**A nanobody against the HTH luxR-type domain of a Cytophagales protein**

The target is an HTH luxR-type domain from Cytophagales, a fold that typically binds DNA. Its site poses a mixed chemical problem. Nonpolar residues (Ile8, Val11, Leu54, Val65) lie among charged ones (Glu2, Lys3, Lys53, Lys57, Asp61, Lys64), and exposed loop backbone offers hydrogen-bonding groups. A binder must cover the greasy surface without stranding polar groups or placing charge badly. All structures and binding outcomes here were computed, none measured.

Target sequence: MEKSITNINHVLSPREHEVLRLISTGYKRDEIAHKMQISKLTYDGYRKNIRMKLGIKNQADWMKVLYQISIKS

Starting nanobody: QVQLQESGGGLEQAGDSLRLSCAASGLISSTLFAGWFRQAPGKEREFVAYINLLLDRTYYTNSVKGRFTISRDNAKNTVYLQMNSLKPEDTAVYYCARALNGRGATTPEGYAYWGQGTQVTVSS

Predicted structure:
Amino acid sequence: MEKSITNINHVLSPREHEVLRLISTGYKRDEIAHKMQISKLTYDGYRKNIRMKLGIKNQADWMKVLYQISIKS
Amino acid sequence: QVQLQESGGGLEQAGDSLRLSCAASGLISSTLFAGWFRQAPGKEREFVAYINLLLDRTYYTNSVKGRFTISRDNAKNTVYLQMNSLKPEDTAVYYCARALNGRGATTPEGYAYWGQGTQVTVSS
Repeated sequence: MEKSITNINHVLSPREHEVLRLISTGYKRDEIAHKMQISKLTYDGYRKNIRMKLGIKNQADWMKVLYQISIKS
Repeated sequence: QVQLQESGGGLEQAGDSLRLSCAASGLISSTLFAGWFRQAPGKEREFVAYINLLLDRTYYTNSVKGRFTISRDNAKNTVYLQMNSLKPEDTAVYYCARALNGRGATTPEGYAYWGQGTQVTVSS
């Protein structure tokens, strides 16, 4: 098991992990909110929590995380 | 349950260099951030540096920027603080710490696990 994937599994809640997975698959904000049966504002909250928990500061950080998730799925 | 042990502290002259080590054991895969803090006599524990173990991003308090470098050796589960151009005001007990996530990573309250500390003394 890669250390990076293990760290993500231990850091994010199940719902936060689902949000990250859907982003990595290519779904947009409205689509994710619909699929998870949550408001767009609730989705924004999950996205903010993911950034804070993983220490994401810019788009390059996002791309690193999303790439790692995509090659493991 | 994570256990942390610092080593490498000592007495140095101003301008010298020193490397601190922080060996980690236990459930270390549950911790995303590693940090160094320091506490001088009569002062509160203050942030020095952290490394984001997921993204390899580092961050430093202004007074050490350009002089200190935080790094890691994944094979040894060890995080380092390389301290160059030491100054008397760097004199403190240095603590390594691990955080579960990035919330409050520049504050002691954000860290769940702590080492016992190692003394660094810098004479003029």

Numbering runs sequentially along each chain, so it is not a standard antibody scheme. Both chains have a Leu54, so the owner is always stated. The starting nanobody was the first reference.

1. The first variant was L55Y, in CDR2. The binder's Leu55 packed against target Ile56, Asp61 and Lys64. As a result of L55Y, predicted affinity decreased. Tyr55 hydrogen-bonded to the backbone of target Leu54 and Gly55 and packed on Asp61, Lys64 and Val65, while the binder's neighboring Leu54 lost its packing on target Leu54. The larger, more polar side chain probably suited this spot less well than a compact nonpolar one. The reference stayed as it was.

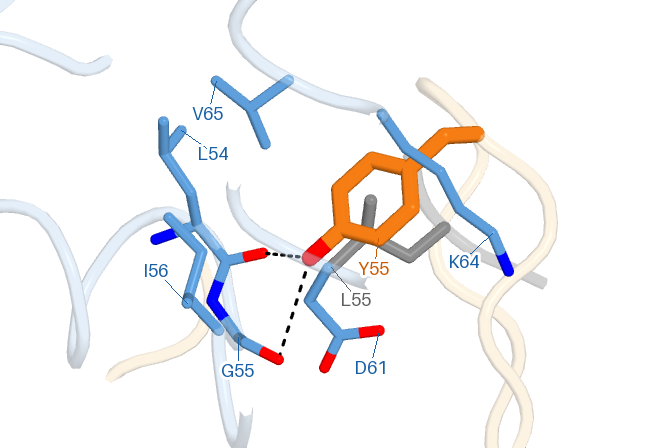
L55Y close-up, with the old side chain gray, the new one orange and target residues, including Leu54, Asp61, Lys64 and Val65, blue. Each close-up shows one of several predicted models, with close polar atoms joined by dashes; a bond that most other predictions lack is treated as absent in the text.

2. The next variant was D56Y, one position along CDR2. Asp56 had no steady contact with the target. Per the model, D56Y probably did not alter affinity for the target. Tyr56 found no steady contact either, which fits the flat result. The one change nearby was a backbone-to-backbone hydrogen bond between binder Ser29 and target Asn7. The reference was unchanged.

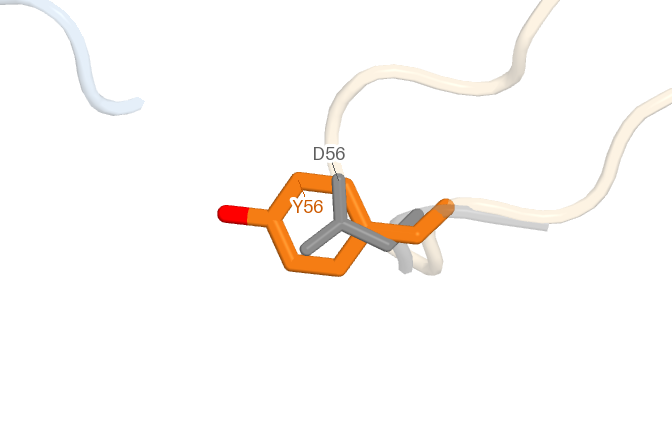
D56Y close-up, with no target residue near enough to be drawn.

3. N52Y replaced a CDR2 asparagine whose side chain hydrogen-bonded to the backbone of target Leu54. With N52Y, the predicted hold of the binder on the target loosened greatly. The new tyrosine could not be placed reliably, so its contacts are unknown. Loss of the asparagine's hydrogen bond is a likely cause. The reference kept Asn52.

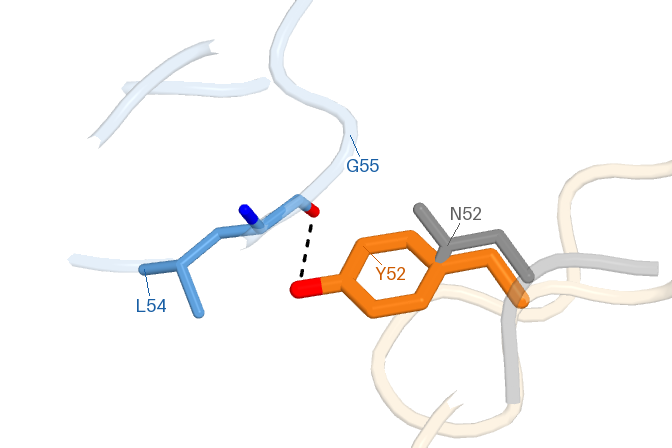
N52Y close-up, with target Leu54 and Gly55.

4. L54H changed the CDR2 leucine that packed on target Ile8 and Leu54. Taken on its own, L54H appeared to disfavor binding in the prediction, by a plain margin. The position of the new histidine was uncertain. Putting a more polar side chain against a nonpolar patch is the probable problem. Leu54 remained in the reference.

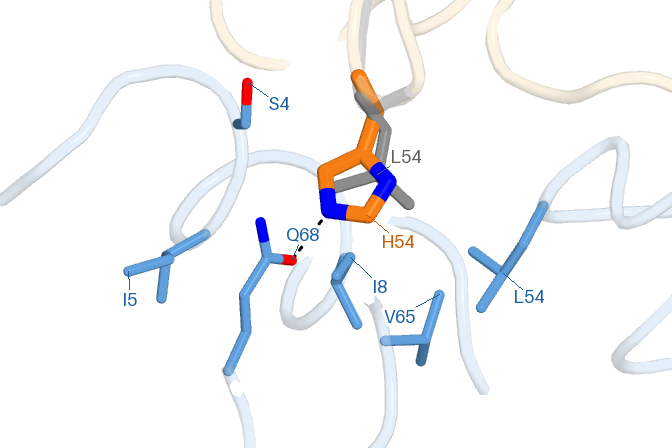
L54H close-up, with target residues including Ile8, Leu54, Val65 and Gln68.

5. N52F returned to the asparagine that hydrogen-bonded to the backbone of target Leu54. If N52F were tested, it would be expected to come out far behind the reference. The model gave no dependable placement for Phe52. Phenylalanine's side chain cannot form the hydrogen bond that asparagine made, which probably contributed. Asn52 was retained.

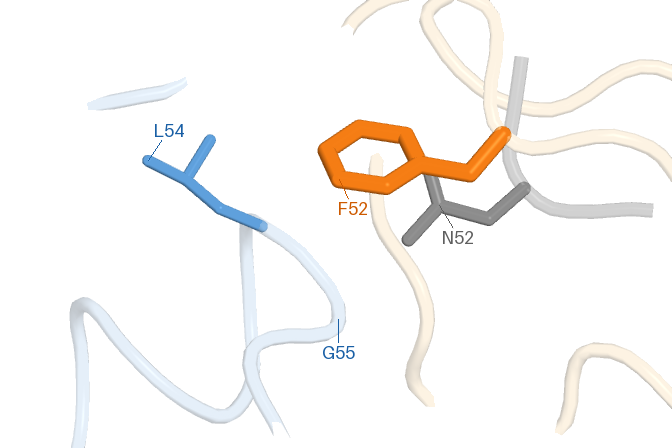
N52F close-up, with target Leu54 and Gly55.

6. L100V shortened a CDR3 side chain that only grazed target Val11. The predicted effect of L100V on binding was null. Val100 made the same marginal approach to Val11, so a small change in nonpolar bulk probably had little to act on. The reference was not updated.

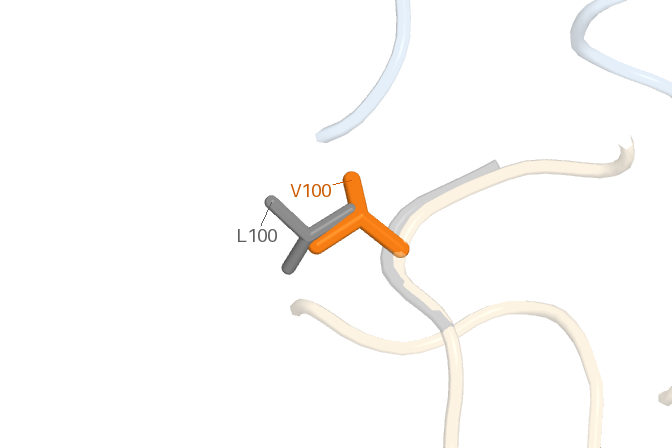
L100V close-up, with no target residue near enough to be drawn.

7. This variant combined S29A/F33P/L55F. Ser29 made a hydrogen bond to target His10 through its backbone, Phe33 packed on target Leu54 and Gly55, and Leu55 packed on target Ile56, Asp61 and Lys64. As a result of S29A/F33P/L55F, predicted affinity decreased sharply. None of the three new side chains had a trustworthy position. Because the edits came together, the loss cannot be assigned to any one of them. All three were left out of the reference.

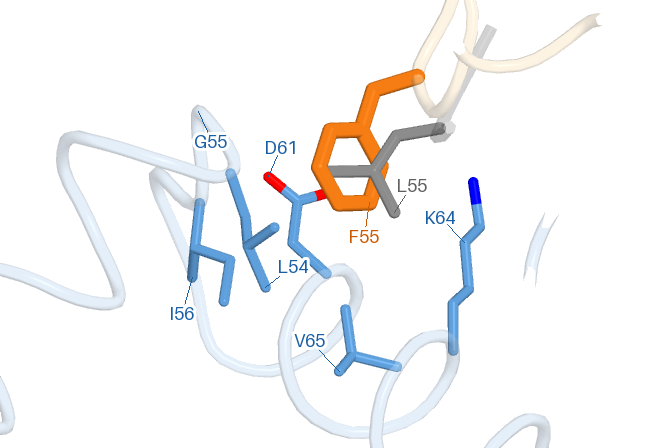
L55F close-up from the triple variant, with target residues including Ile56, Asp61, Lys64 and Val65.

8. L32V trimmed a CDR1 leucine that packed on target Asn7, Val11 and Leu54. Per the model, L32V probably boosted affinity for the target. Val32 kept Val11 and Leu54 but gave up Asn7. Nearby, backbone hydrogen bonds appeared from Ser29 to Asn7, from Thr31 to Thr6 and from binder Leu53 to Ser4. The smaller side chain may have let the loops sit closer to the target. L32V was carried forward, making a new reference.

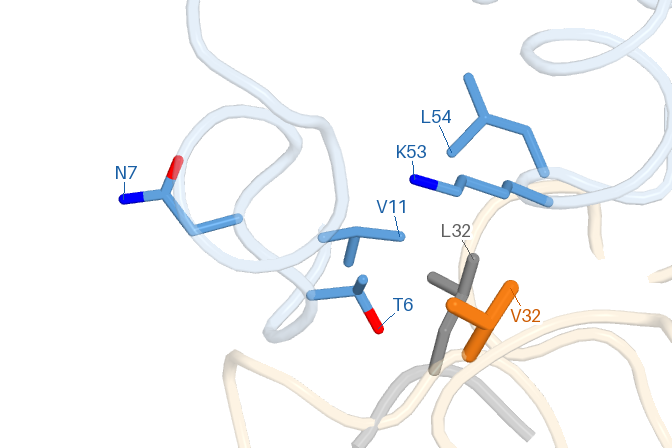
L32V close-up, with target residues including Asn7, Val11 and Leu54.

9. D56Y was tried again, now with Val32 in place. Asp56 still lacked a steady target contact. With D56Y, the predicted hold of the binder on the target was unchanged. This time Tyr56 hydrogen-bonded to the backbone of target Lys3 and packed on Ser4, while the backbone hydrogen bond from binder Leu55 to Lys64 disappeared. The gain and loss may have offset each other. The reference kept Asp56.

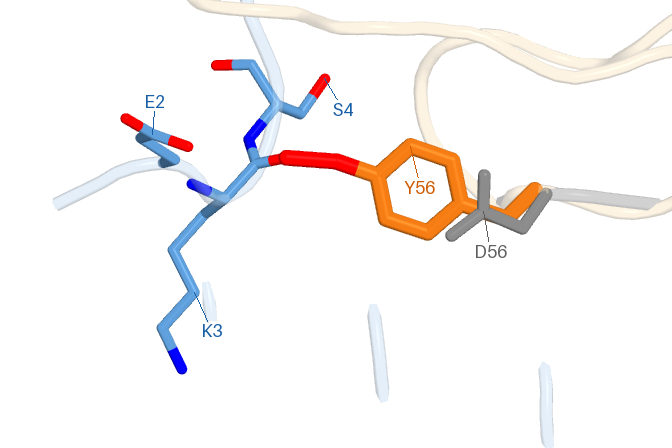
D56Y close-up in the Val32 background, with target Glu2, Lys3 and Ser4.

10. N101S shortened a CDR3 side chain that packed on target Lys53. Taken on its own, N101S appeared to be binding-neutral in the prediction. Ser101 packed on Lys53 as well, and both residues are small and polar, which probably explains the similarity. Asn101 stayed.

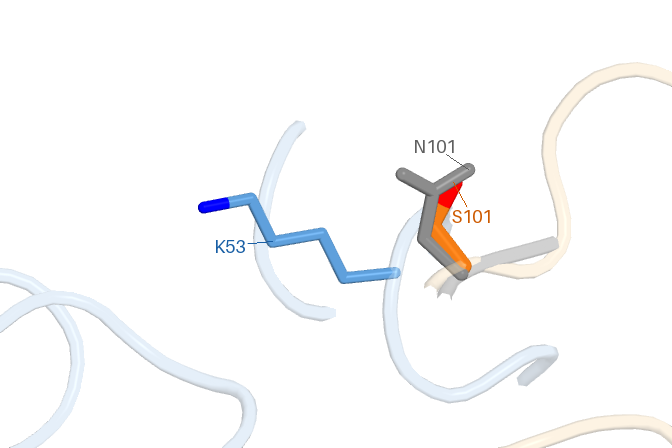
N101S close-up, with target Lys53.

11. T31D introduced a negative charge in CDR1, where Thr31 hydrogen-bonded through its backbone to target Thr6. If T31D were tested, it would be expected to come out far behind the reference. The backbone bond to Thr6 survived, but binder Leu53 lost its backbone hydrogen bond to Ser4 and binder Asn74 lost its packing on Ile5. A likely reason is the cost of holding a charged side chain there with no partner on the target. Thr31 was kept.

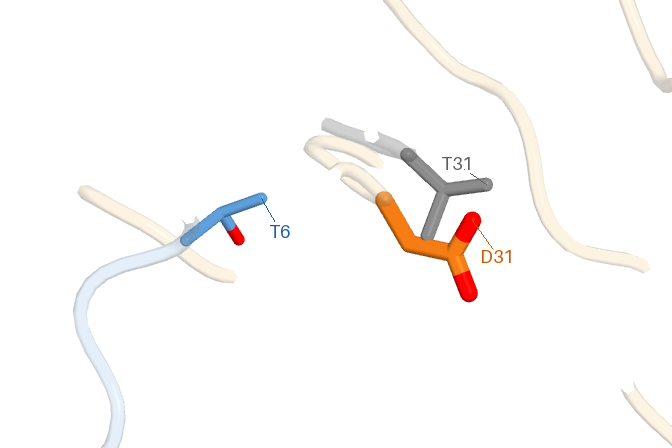
T31D close-up, with target Thr6.

12. The next variant was S29Q/F33Q/D56Y. Ser29 shared a backbone-to-backbone hydrogen bond with target Asn7, and its side chain hydrogen-bonded to His10. Phe33 packed on target Gly55, and Asp56 had no steady contact. The predicted effect of S29Q/F33Q/D56Y on binding was favorable. Gln29 kept the Asn7 bond and packed on Asn7 and His10, Gln33 touched nothing steadily, and Tyr56 hydrogen-bonded to the backbone of Glu2. Elsewhere, binder Arg72 formed a salt bridge with Glu2, Asn74 hydrogen-bonded to Glu2, and Leu55 packed on Gly55, while Gly102 lost a backbone bond to Met52. The new pairing of opposite charges may have helped. D56Y alone had been neutral in this background, but the separate effects of the other two edits are unresolved. All three went into the new reference.

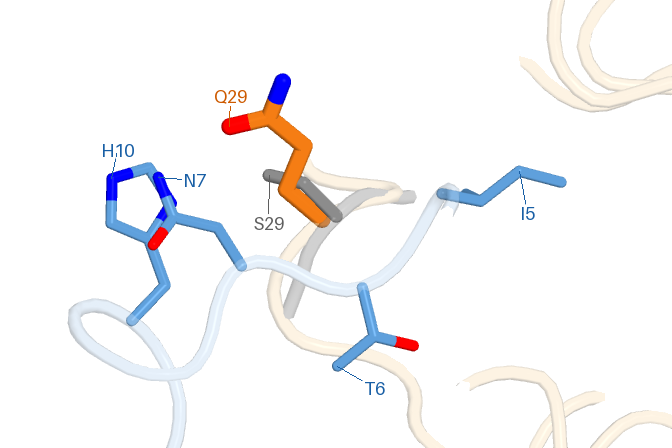
S29Q close-up from the triple variant, with target Ile5, Thr6, Asn7 and His10.

13. V32L put the starting leucine back in CDR1, replacing a valine that packed on target Val11 and Leu54. As a result of V32L, predicted affinity decreased sharply. Leu32 touched the same two residues, but binder Ile28 lost its packing on Ile5 and Thr31 lost its backbone bond to Thr6. Gln29 shifted from His10 to Thr6, and Ser30 packed on His10. The extra bulk probably disturbed the surrounding loop. Val32 stayed in the reference.

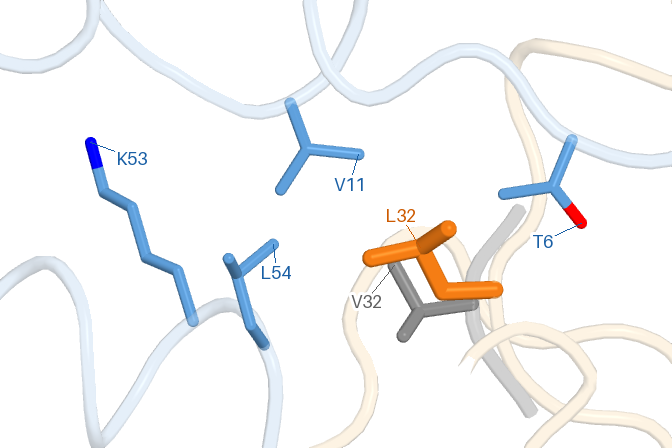
V32L close-up, with target Thr6, Val11, Lys53 and Leu54.

14. L55I swapped one aliphatic side chain for another in CDR2. Leu55 packed on target Gly55, Ile56, Asp61 and Lys64, with a backbone hydrogen bond to Lys64. Per the model, L55I probably boosted affinity for the target. Ile55 packed on Asp61, Lys64 and Val65. Binder Leu54 gained packing on Val65 and a backbone hydrogen bond to Gln68, and Ser30 hydrogen-bonded to His10, though Gln29 lost its packing on Asn7 and His10. Isoleucine's different shape, at equal size and polarity, may suit the site better. L55I was carried forward into a new reference.

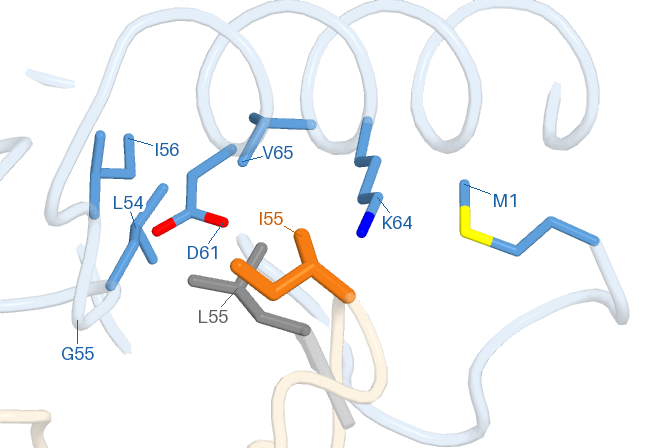
L55I close-up, with target residues including Ile56, Asp61, Lys64 and Val65.

15. Q29A cut back a CDR1 side chain at a residue whose steady contact was a backbone-to-backbone hydrogen bond with target Asn7. With Q29A, the predicted hold of the binder on the target was unchanged. Ala29 made the same bond, which does not depend on the side chain, and this probably accounts for the result. Gln29 remained.

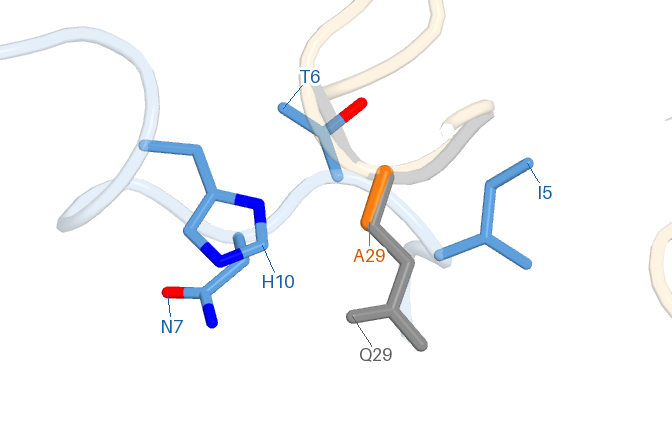
Q29A close-up, with target Ile5, Thr6, Asn7 and His10.

16. G102A added a methyl group in CDR3, where Gly102 made backbone-to-backbone hydrogen bonds with target Met52 and Lys53. Taken on its own, G102A appeared to be binding-neutral in the prediction. Ala102 kept only the Lys53 bond. Val32 moved its packing from Val11 and Leu54 to Thr6, and Ser30 lost its hydrogen bond to His10. These losses do not explain a level result. Gly102 was kept.

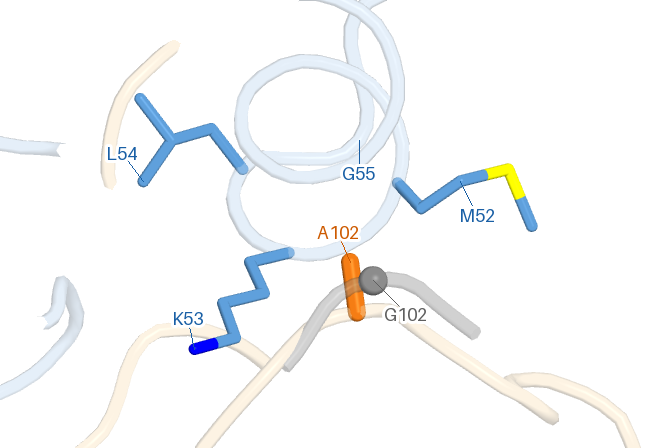
G102A close-up, with target Met52, Lys53, Leu54 and Gly55.

17. N52Y was tried again, now in the much-changed reference, where Asn52 still hydrogen-bonded to the backbone of target Leu54. If N52Y were tested, it would be expected to come out far behind the reference. Tyr52 packed on target Leu54 and Gly55 but lacked the hydrogen bond. Ser30 lost its bond to His10, and Tyr56 lost its contacts with Met1 and the Glu2 backbone. The added packing probably did not repay the lost polar contact. Asn52 stayed.

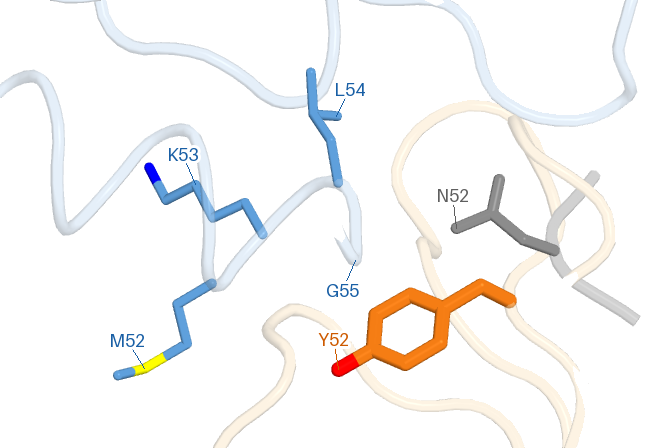
N52Y close-up in the later background, with target Met52, Lys53, Leu54 and Gly55.

The last reference, and the best design overall, carried S29Q, L32V, F33Q, L55I and D56Y. It was predicted to bind far better than the starting nanobody.

Final design: QVQLQESGGGLEQAGDSLRLSCAASGLIQSTVQAGWFRQAPGKEREFVAYINLLIYRTYYTNSVKGRFTISRDNAKNTVYLQMNSLKPEDTAVYYCARALNGRGATTPEGYAYWGQGTQVTVSS

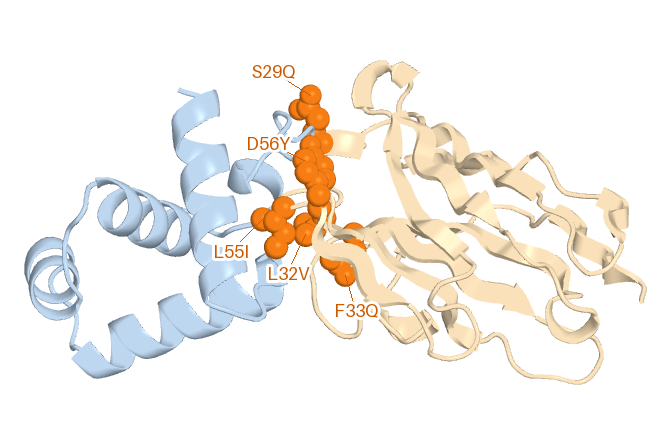
The whole final complex, with the target pale blue, the binder pale orange and the side chains that differ from the start shown as orange spheres.

What this target wants from a binder, as far as the predictions go, is a compact nonpolar core framed by well-placed polar contacts. In CDR2, they favor asparagine at 52, where tyrosine and phenylalanine both fared far worse, and leucine at 54, facing target Ile8, Leu54, Val65 and Gln68. Position 55 favors a compact aliphatic side chain, with isoleucine ahead of leucine and tyrosine behind both. In CDR1, valine at 32 was favored over leucine in two backgrounds, and aspartate at 31 is best avoided.

Other positions look more tolerant. At 29 the backbone bond to Asn7 seems to matter more than the side chain, since alanine matched glutamine. Valine at 100, serine at 101 and alanine at 102 were each neutral. Tyrosine at 56 was neutral alone and came in with a favorable combination, so its own value, like that of glutamine at 33, remains open. In the final model, binder Arg57 pairs with target Asp61, and Arg72 and Asn74 engage Glu2. Those three positions were never varied, but the contacts suggest keeping a positive charge near each acidic residue. The broad advice is to avoid aromatic bulk at 52, polar replacements at 54 and unpartnered charge at 31.